The target is a LytTR family transcriptional regulator from Prevotella sp. P2-180.

Target sequence: MQTNISFSTYNEMYIVDCEKVIYLEADDHYTHVHYLTGAHFMVPFGLSEVMSSVDNVLSNDSFLLRLGRKYVVNLRAVFHVNTVKQVLVLSDNHGNSYSLNLPKATLRQLIDIMSEKTAHRQV

Starting nanobody, numbered sequentially along the chain: QVQLVESGGGLVQAGDSLRLSCAASGLTFRYYTMGWFRQAPGREREFVASILGNGKTKYGTDSVKGRFAISRDNAKNTMYLQMNSLKPEDTAVYYCAADYITDSPEDYEYWGQGTQVTVSS

All structures and binding outcomes here were computed, and none was measured in the lab.

## Step 1: T102I and P105E

Both changes lay in the nanobody's CDR3, where Thr102 grazed the target's Gly68, Thr106 and Gln109, and Pro105 had no lasting contact. Relative to the starting design, the first reference, predicted binding went down.

Ile102 only brushed target Ala105 and Gln109, and Glu105 stayed free. The binder's Tyr100 left target Arg69, while its Ile101 left target Leu65 and swapped a backbone hydrogen bond with Gly68 for packing. This shift may explain the decline, but neither change was isolated.

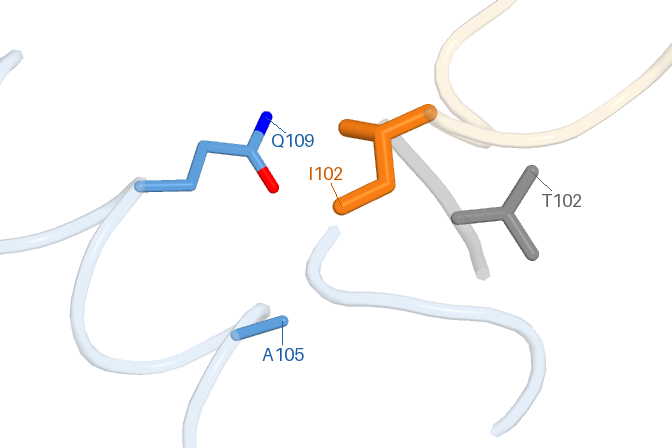
T102I near target Ala105 and Gln109, with the old binder overlaid on the new pose (old side chain gray, new orange, target blue). Only one of the repeated predictions is pictured each time, with dashes for its possible hydrogen bonds; the text counts only contacts that most of the models share.

## Step 2: L52H, D107S and E109I

Leu52 in CDR2 packed against target Gln109. In CDR3, Asp107 had no steady partner and Glu109 hydrogen-bonded to target Ser48. The variant was predicted to be less able to bind than the reference.

His52 kept the packing and Ser107 stayed free, but Ile109, whose side chain cannot hydrogen-bond, hardly reached Ser48. That loss was the most visible candidate cause.

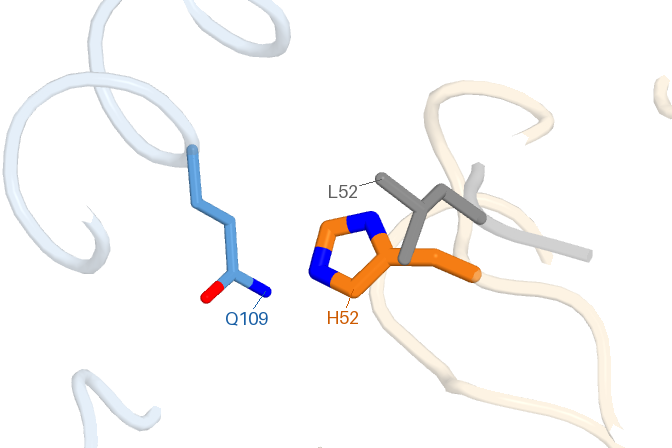
L52H beside target Gln109.

## Step 3: G26N, K56R and E109Q

Gly26 in CDR1 skimmed target Asp55 and Asn56, Lys56 in CDR2 had no regular contact, and the binder's Glu109 bonded to target Ser48. With these changes the modelled complex strengthened, and the variant became the reference.

Asn26 hydrogen-bonded to target Ser59 and, through its backbone, to Asn60. The binder's Gln109 bonded to the backbone of Ser48, while Arg56 stayed free. The added polar contacts in CDR1 plausibly helped, though the credit cannot be divided.

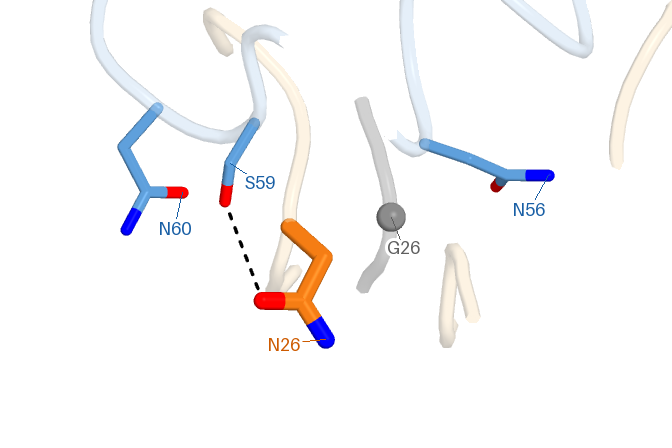
G26N with target Asn56, Ser59 and Asn60.

## Step 4: N26I, Y32R and N54K

All three original residues hydrogen-bonded to the target: Asn26 to Ser59 and Asn60, Tyr32 in CDR1 to Asp55, and Asn54 in CDR2 to Asp112. Predicted binding fell sharply, and the reference stood.

No reliable pose emerged. Placing positive charges near two target aspartates might look attractive, but the long side chains may not have fitted the existing geometry. Ile26 also removed a polar group.

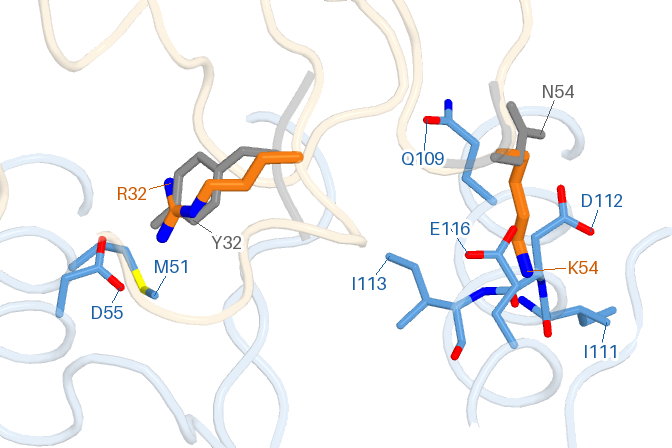
N54K and Y32R, overlaid on the earlier pose, near target Asp55 and Asp112.

## Step 5: D103E

Asp103 in CDR3 rested against target Pro103 and hydrogen-bonded to Thr106. The variant was expected to bind about as well as the reference, and was not adopted.

The longer Glu103 held no lasting contact, which suggests that the aspartate's interactions contributed little.

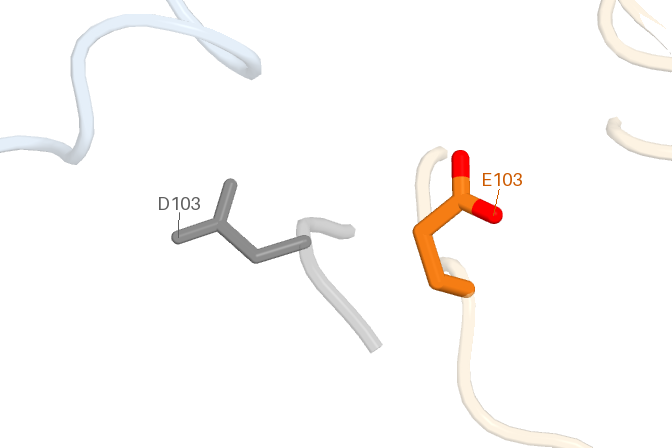
D103E, with the old binder overlaid on the new pose.

## Step 6: N26L, I101Y and Y110N

Asn26 bonded to target Ser59 and Asn60. In CDR3, Ile101 nestled among target Leu65, Leu67, Thr106, Gln109 and Ile113, with a backbone bond to Gly68, and Tyr110 bonded to target Asp55. The modelled complex weakened greatly, so the changes were dropped.

The binder could not be placed with confidence. Tyrosine may have been too bulky for the largely hydrophobic pocket, and Asn110 too short to reach Asp55, but any of the three changes could have been responsible.

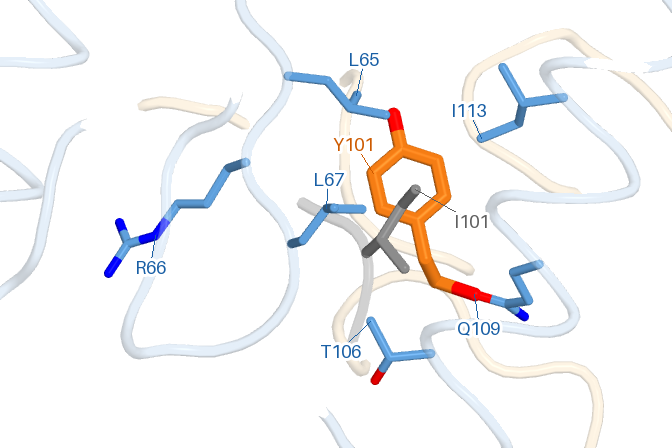
I101Y among target Leu65, Leu67, Thr106, Gln109 and Ile113.

## Step 7: Y32F, Y100R and I101E

Tyr32 bonded to target Asp55, Tyr100 lay against target Arg66, Gly68 and Arg69, and Ile101 occupied the pocket. Predicted binding dropped far below that of the reference.

There was no dependable pose. Phe32 lacked a hydrogen-bonding hydroxyl, Arg100 brought positive charge toward two arginines, and Glu101 put a charge where hydrophobic packing had been. Each was a plausible liability.

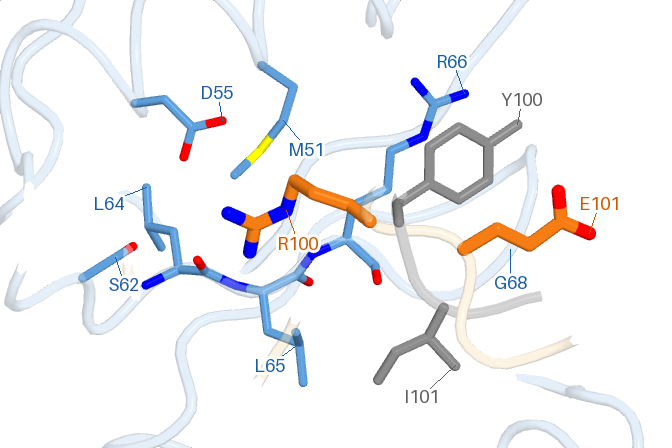
I101E and Y100R, overlaid on the earlier pose, near target Leu65, Arg66 and Gly68.

## Step 8: L52Y and D99G

Leu52 by now only grazed target Gln109, and Asp99 in CDR3 had no steady partner. The variant was predicted to be better able to bind, and became the reference.

Tyr52 also just grazed Gln109, and Gly99 stayed free, so their own contacts did not explain the gain. The binder's Asp107 newly packed against target Arg69, perhaps because glycine let the loop settle differently.

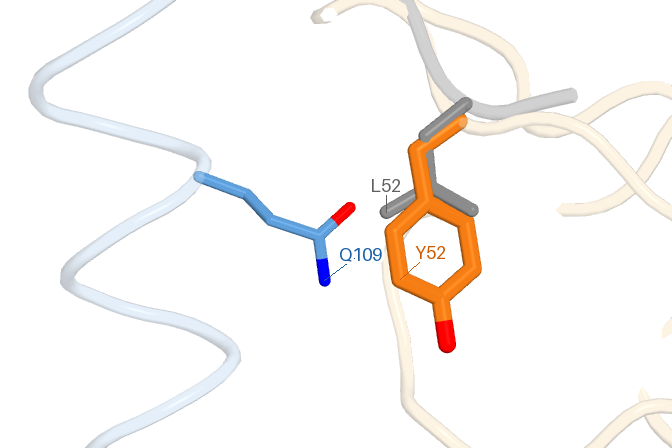
L52Y beside target Gln109.

## Step 9: L27N, T28R and I101T

In CDR1, Leu27 made a backbone bond to target Asn60, and Thr28 hydrogen-bonded to the target backbone from Ser59 to Ser62. Ile101 still filled its pocket. The computed complex weakened severely, leaving the reference in place.

No trustworthy pose was found. Arginine probably could not reproduce threonine's short-range bonds, and Thr101 offered less hydrophobic surface, but the effects could not be separated from that of Asn27.

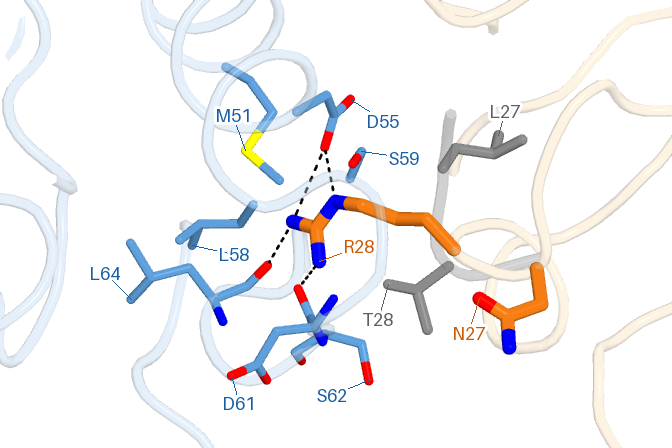
T28R and L27N, overlaid near target Ser59, Asp61 and Ser62.

## Step 10: Y31F, K58R and P105E

Tyr31 in CDR1 packed against target Ser62, Leu65, Leu75 and Ile113, and bonded to the backbone of Ser62. Neither Lys58 in CDR2 nor Pro105 had a regular contact. Predicted binding went up, making this the reference.

Phe31 kept the packing without the hydrogen bond, while Arg58 and Glu105 stayed free. A purely nonpolar ring may suit this hydrophobic patch better, although Y31F was not tested alone.

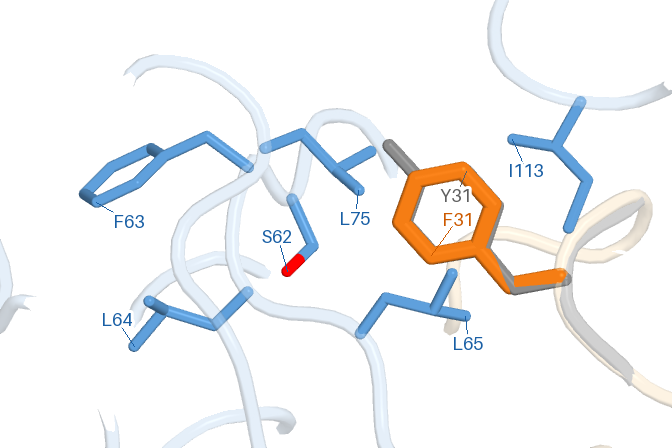
Y31F against target Ser62, Leu65, Leu75 and Ile113.

## Step 11: Y100R

The binder's Tyr100 lay across target Arg66, Gly68 and Arg69. The variant was expected to be far less able to bind, and was discarded.

Arg100 touched the same residues but placed its positive charge close to both arginines. Repulsion was the likely cause, and may also have contributed in step 7.

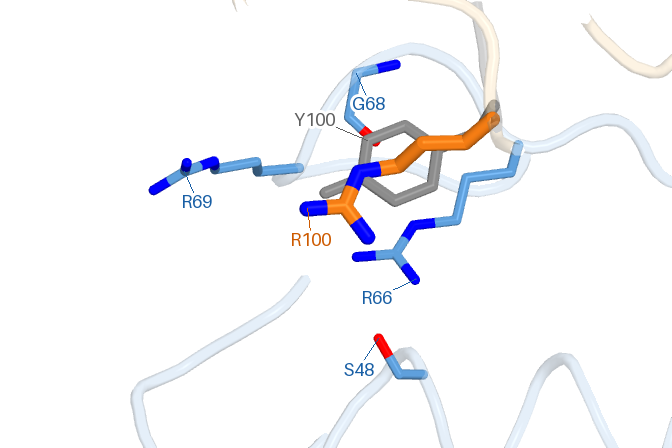
Y100R beside target Arg66, Gly68 and Arg69.

## Step 12: T102I

The binder's Thr102 now made a backbone hydrogen bond to target Gln109. Owing to this single change, the modelled complex strengthened, and the variant became the reference.

Ile102 packed against target Arg69, and the binder's Tyr100 gained a bond to Arg66. These gains apparently outweighed Ile101 losing its contacts with target Leu65, Leu67 and Gly68. In step 1, with a different background, Ile102 had not packed against Arg69, so its value seemed to depend on context.

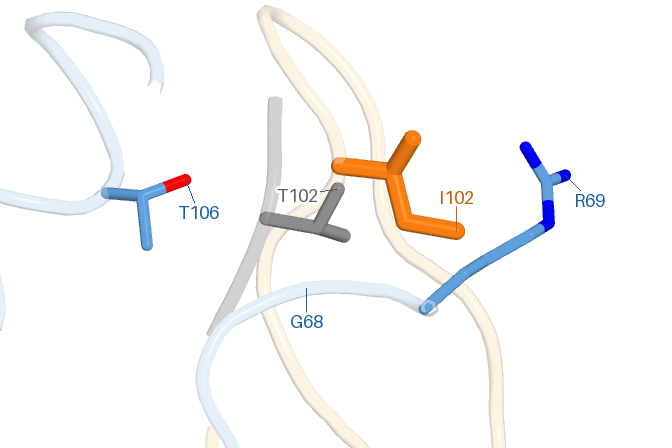
T102I near target Gly68, Arg69 and Thr106.

## Step 13: L27N

The binder's Leu27 engaged the target only through its backbone bond to Asn60. Predicted binding declined steeply, and the reference was kept.

No credible pose remained. Contacts did not explain this, since asparagine has the same backbone. The leucine side chain may anchor CDR1 in shape, which would also fit step 9.

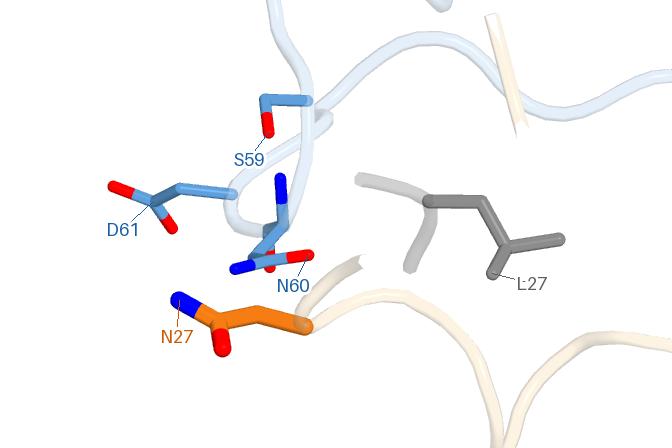
L27N, overlaid on the earlier pose, near target Ser59, Asn60 and Asp61.

## Step 14: N26P, F31G and D103I

Asn26 bonded to target Ser59 and Asn60, Phe31 covered the hydrophobic patch, and Asp103 only skimmed target Pro103 and Ala105. The variant was predicted to be much less able to bind, and was set aside.

Its placement was uncertain. Glycine removed the packing ring, and proline both lacks hydrogen-bond donors and constrains the loop. Those seemed likelier causes than Ile103.

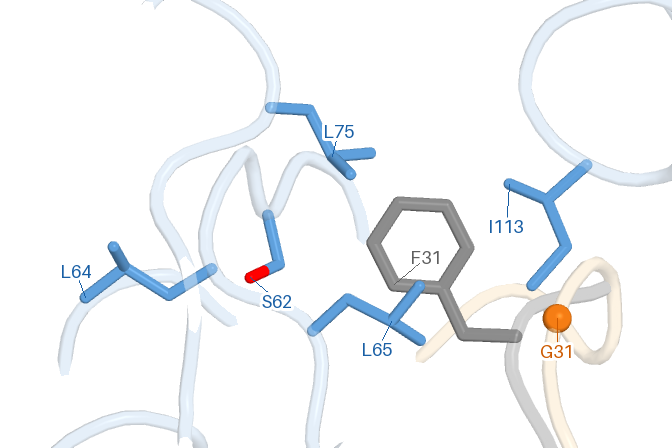
F31G, overlaid on the earlier pose, near target Leu65, Leu75 and Ile113.

## Step 15: R30S

Arg30 in CDR1 formed a salt bridge with target Glu116 and bonded to the backbone of Ile113. The modelled complex stayed about as strong, and the reference was unchanged.

Ser30 merely brushed Ile113, while the binder's Phe31 gained packing against target Lys117. Either the salt bridge was worth little or the new packing compensated.

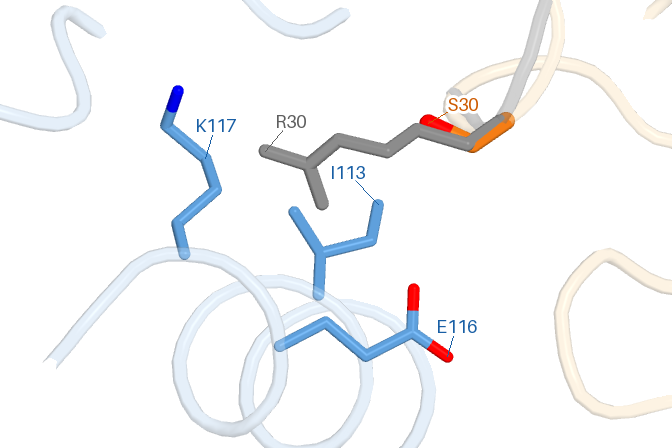
R30S near target Ile113, Glu116 and Lys117.

## Step 16: Q109D

The binder's Gln109 packed against target Ser48 and bonded to its backbone. Predicted binding fell a long way, and the change was not kept.

Asp109 scarcely reached target Ser48 and Arg66. The binder also lost Tyr100's bond to Arg66 and Ile102's packing against Arg69. Glutamate had bonded to Ser48 earlier, so short reach seemed a better explanation than negative charge.

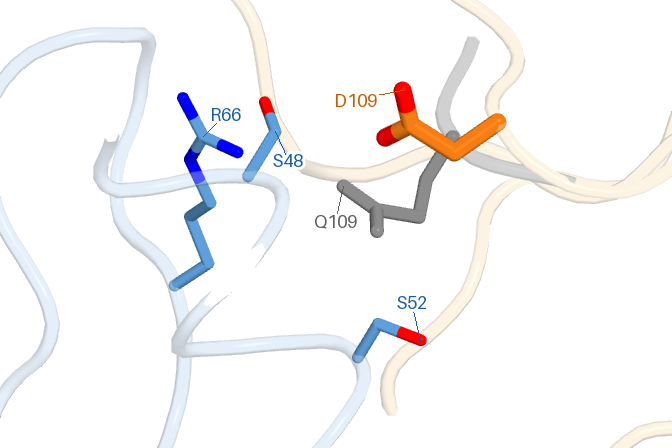
Q109D near target Ser48, Ser52 and Arg66.

## Step 17: F31Y and Y100L

Phe31 sat on the hydrophobic patch, while Tyr100 bonded to target Arg66 and packed against it, Gly68 and Arg69. The variant was expected to be far less able to bind than the reference, which stood.

No convincing pose resulted. Earlier designs had tolerated Tyr31, so suspicion fell mainly on Leu100, which lacks both the hydroxyl and a flat ring to lay against arginine.

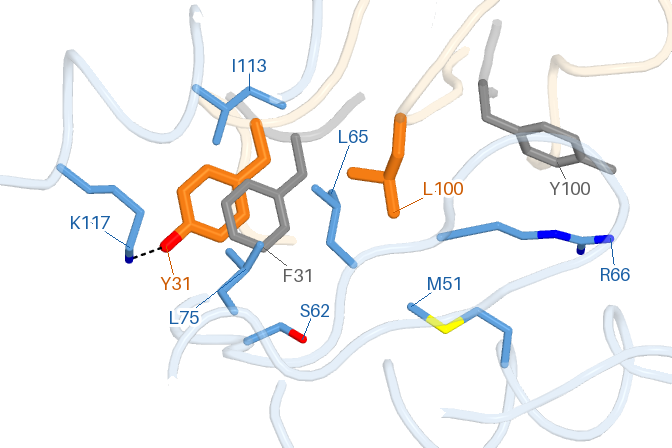
F31Y and Y100L near target Leu65, Arg66, Leu75 and Ile113.

## The resulting design

The best design came from step 12 and carried G26N, Y31F, L52Y, K56R, K58R, D99G, T102I, P105E and E109Q. It had a confidently modelled interface and was predicted to bind far better than the start.

Final sequence: QVQLVESGGGLVQAGDSLRLSCAASNLTFRFYTMGWFRQAPGREREFVASIYGNGRTRYGTDSVKGRFAISRDNAKNTMYLQMNSLKPEDTAVYYCAAGYIIDSEEDYQYWGQGTQVTVSS

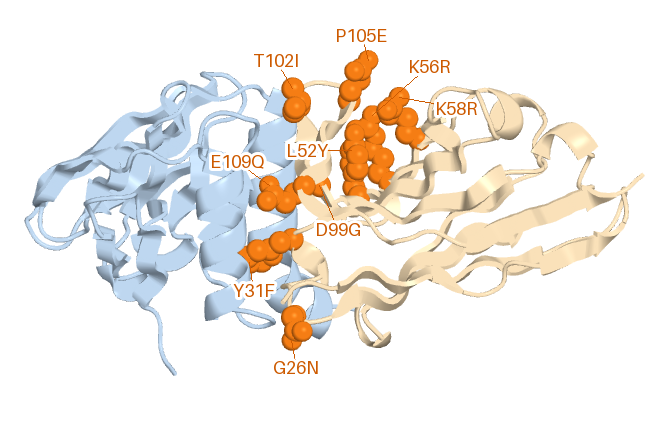
The final complex, with the target pale blue, the binder pale orange and changed side chains as orange spheres.

The predictions favored an interface carried by CDR1 and CDR3. In CDR1, that meant small polar residues, Asn26 and Thr28, along the target's Ser59–Ser62 loop, with Leu27 preserved between them. It also meant an aromatic ring at position 31 against target Leu65, Leu75 and Ile113.

In CDR3, they favored Tyr100 and Ile102 against the target's Arg66–Arg69 stretch, where the binder's Asp107 formed a salt bridge with Arg69. Position 109 needed a polar side chain long enough to reach target Ser48. The binder's hydrophobic Ile101, its Tyr32 and Tyr110 bonds to target Asp55, and its Asn54 bond to target Asp112 looked worth keeping, although these residues were only changed in groups.

Binder positions 30 and 103 each tolerated a substitution. The clearest things the predictions disfavored were positive charge at 100, a short acidic side chain at 109 and asparagine in place of Leu27.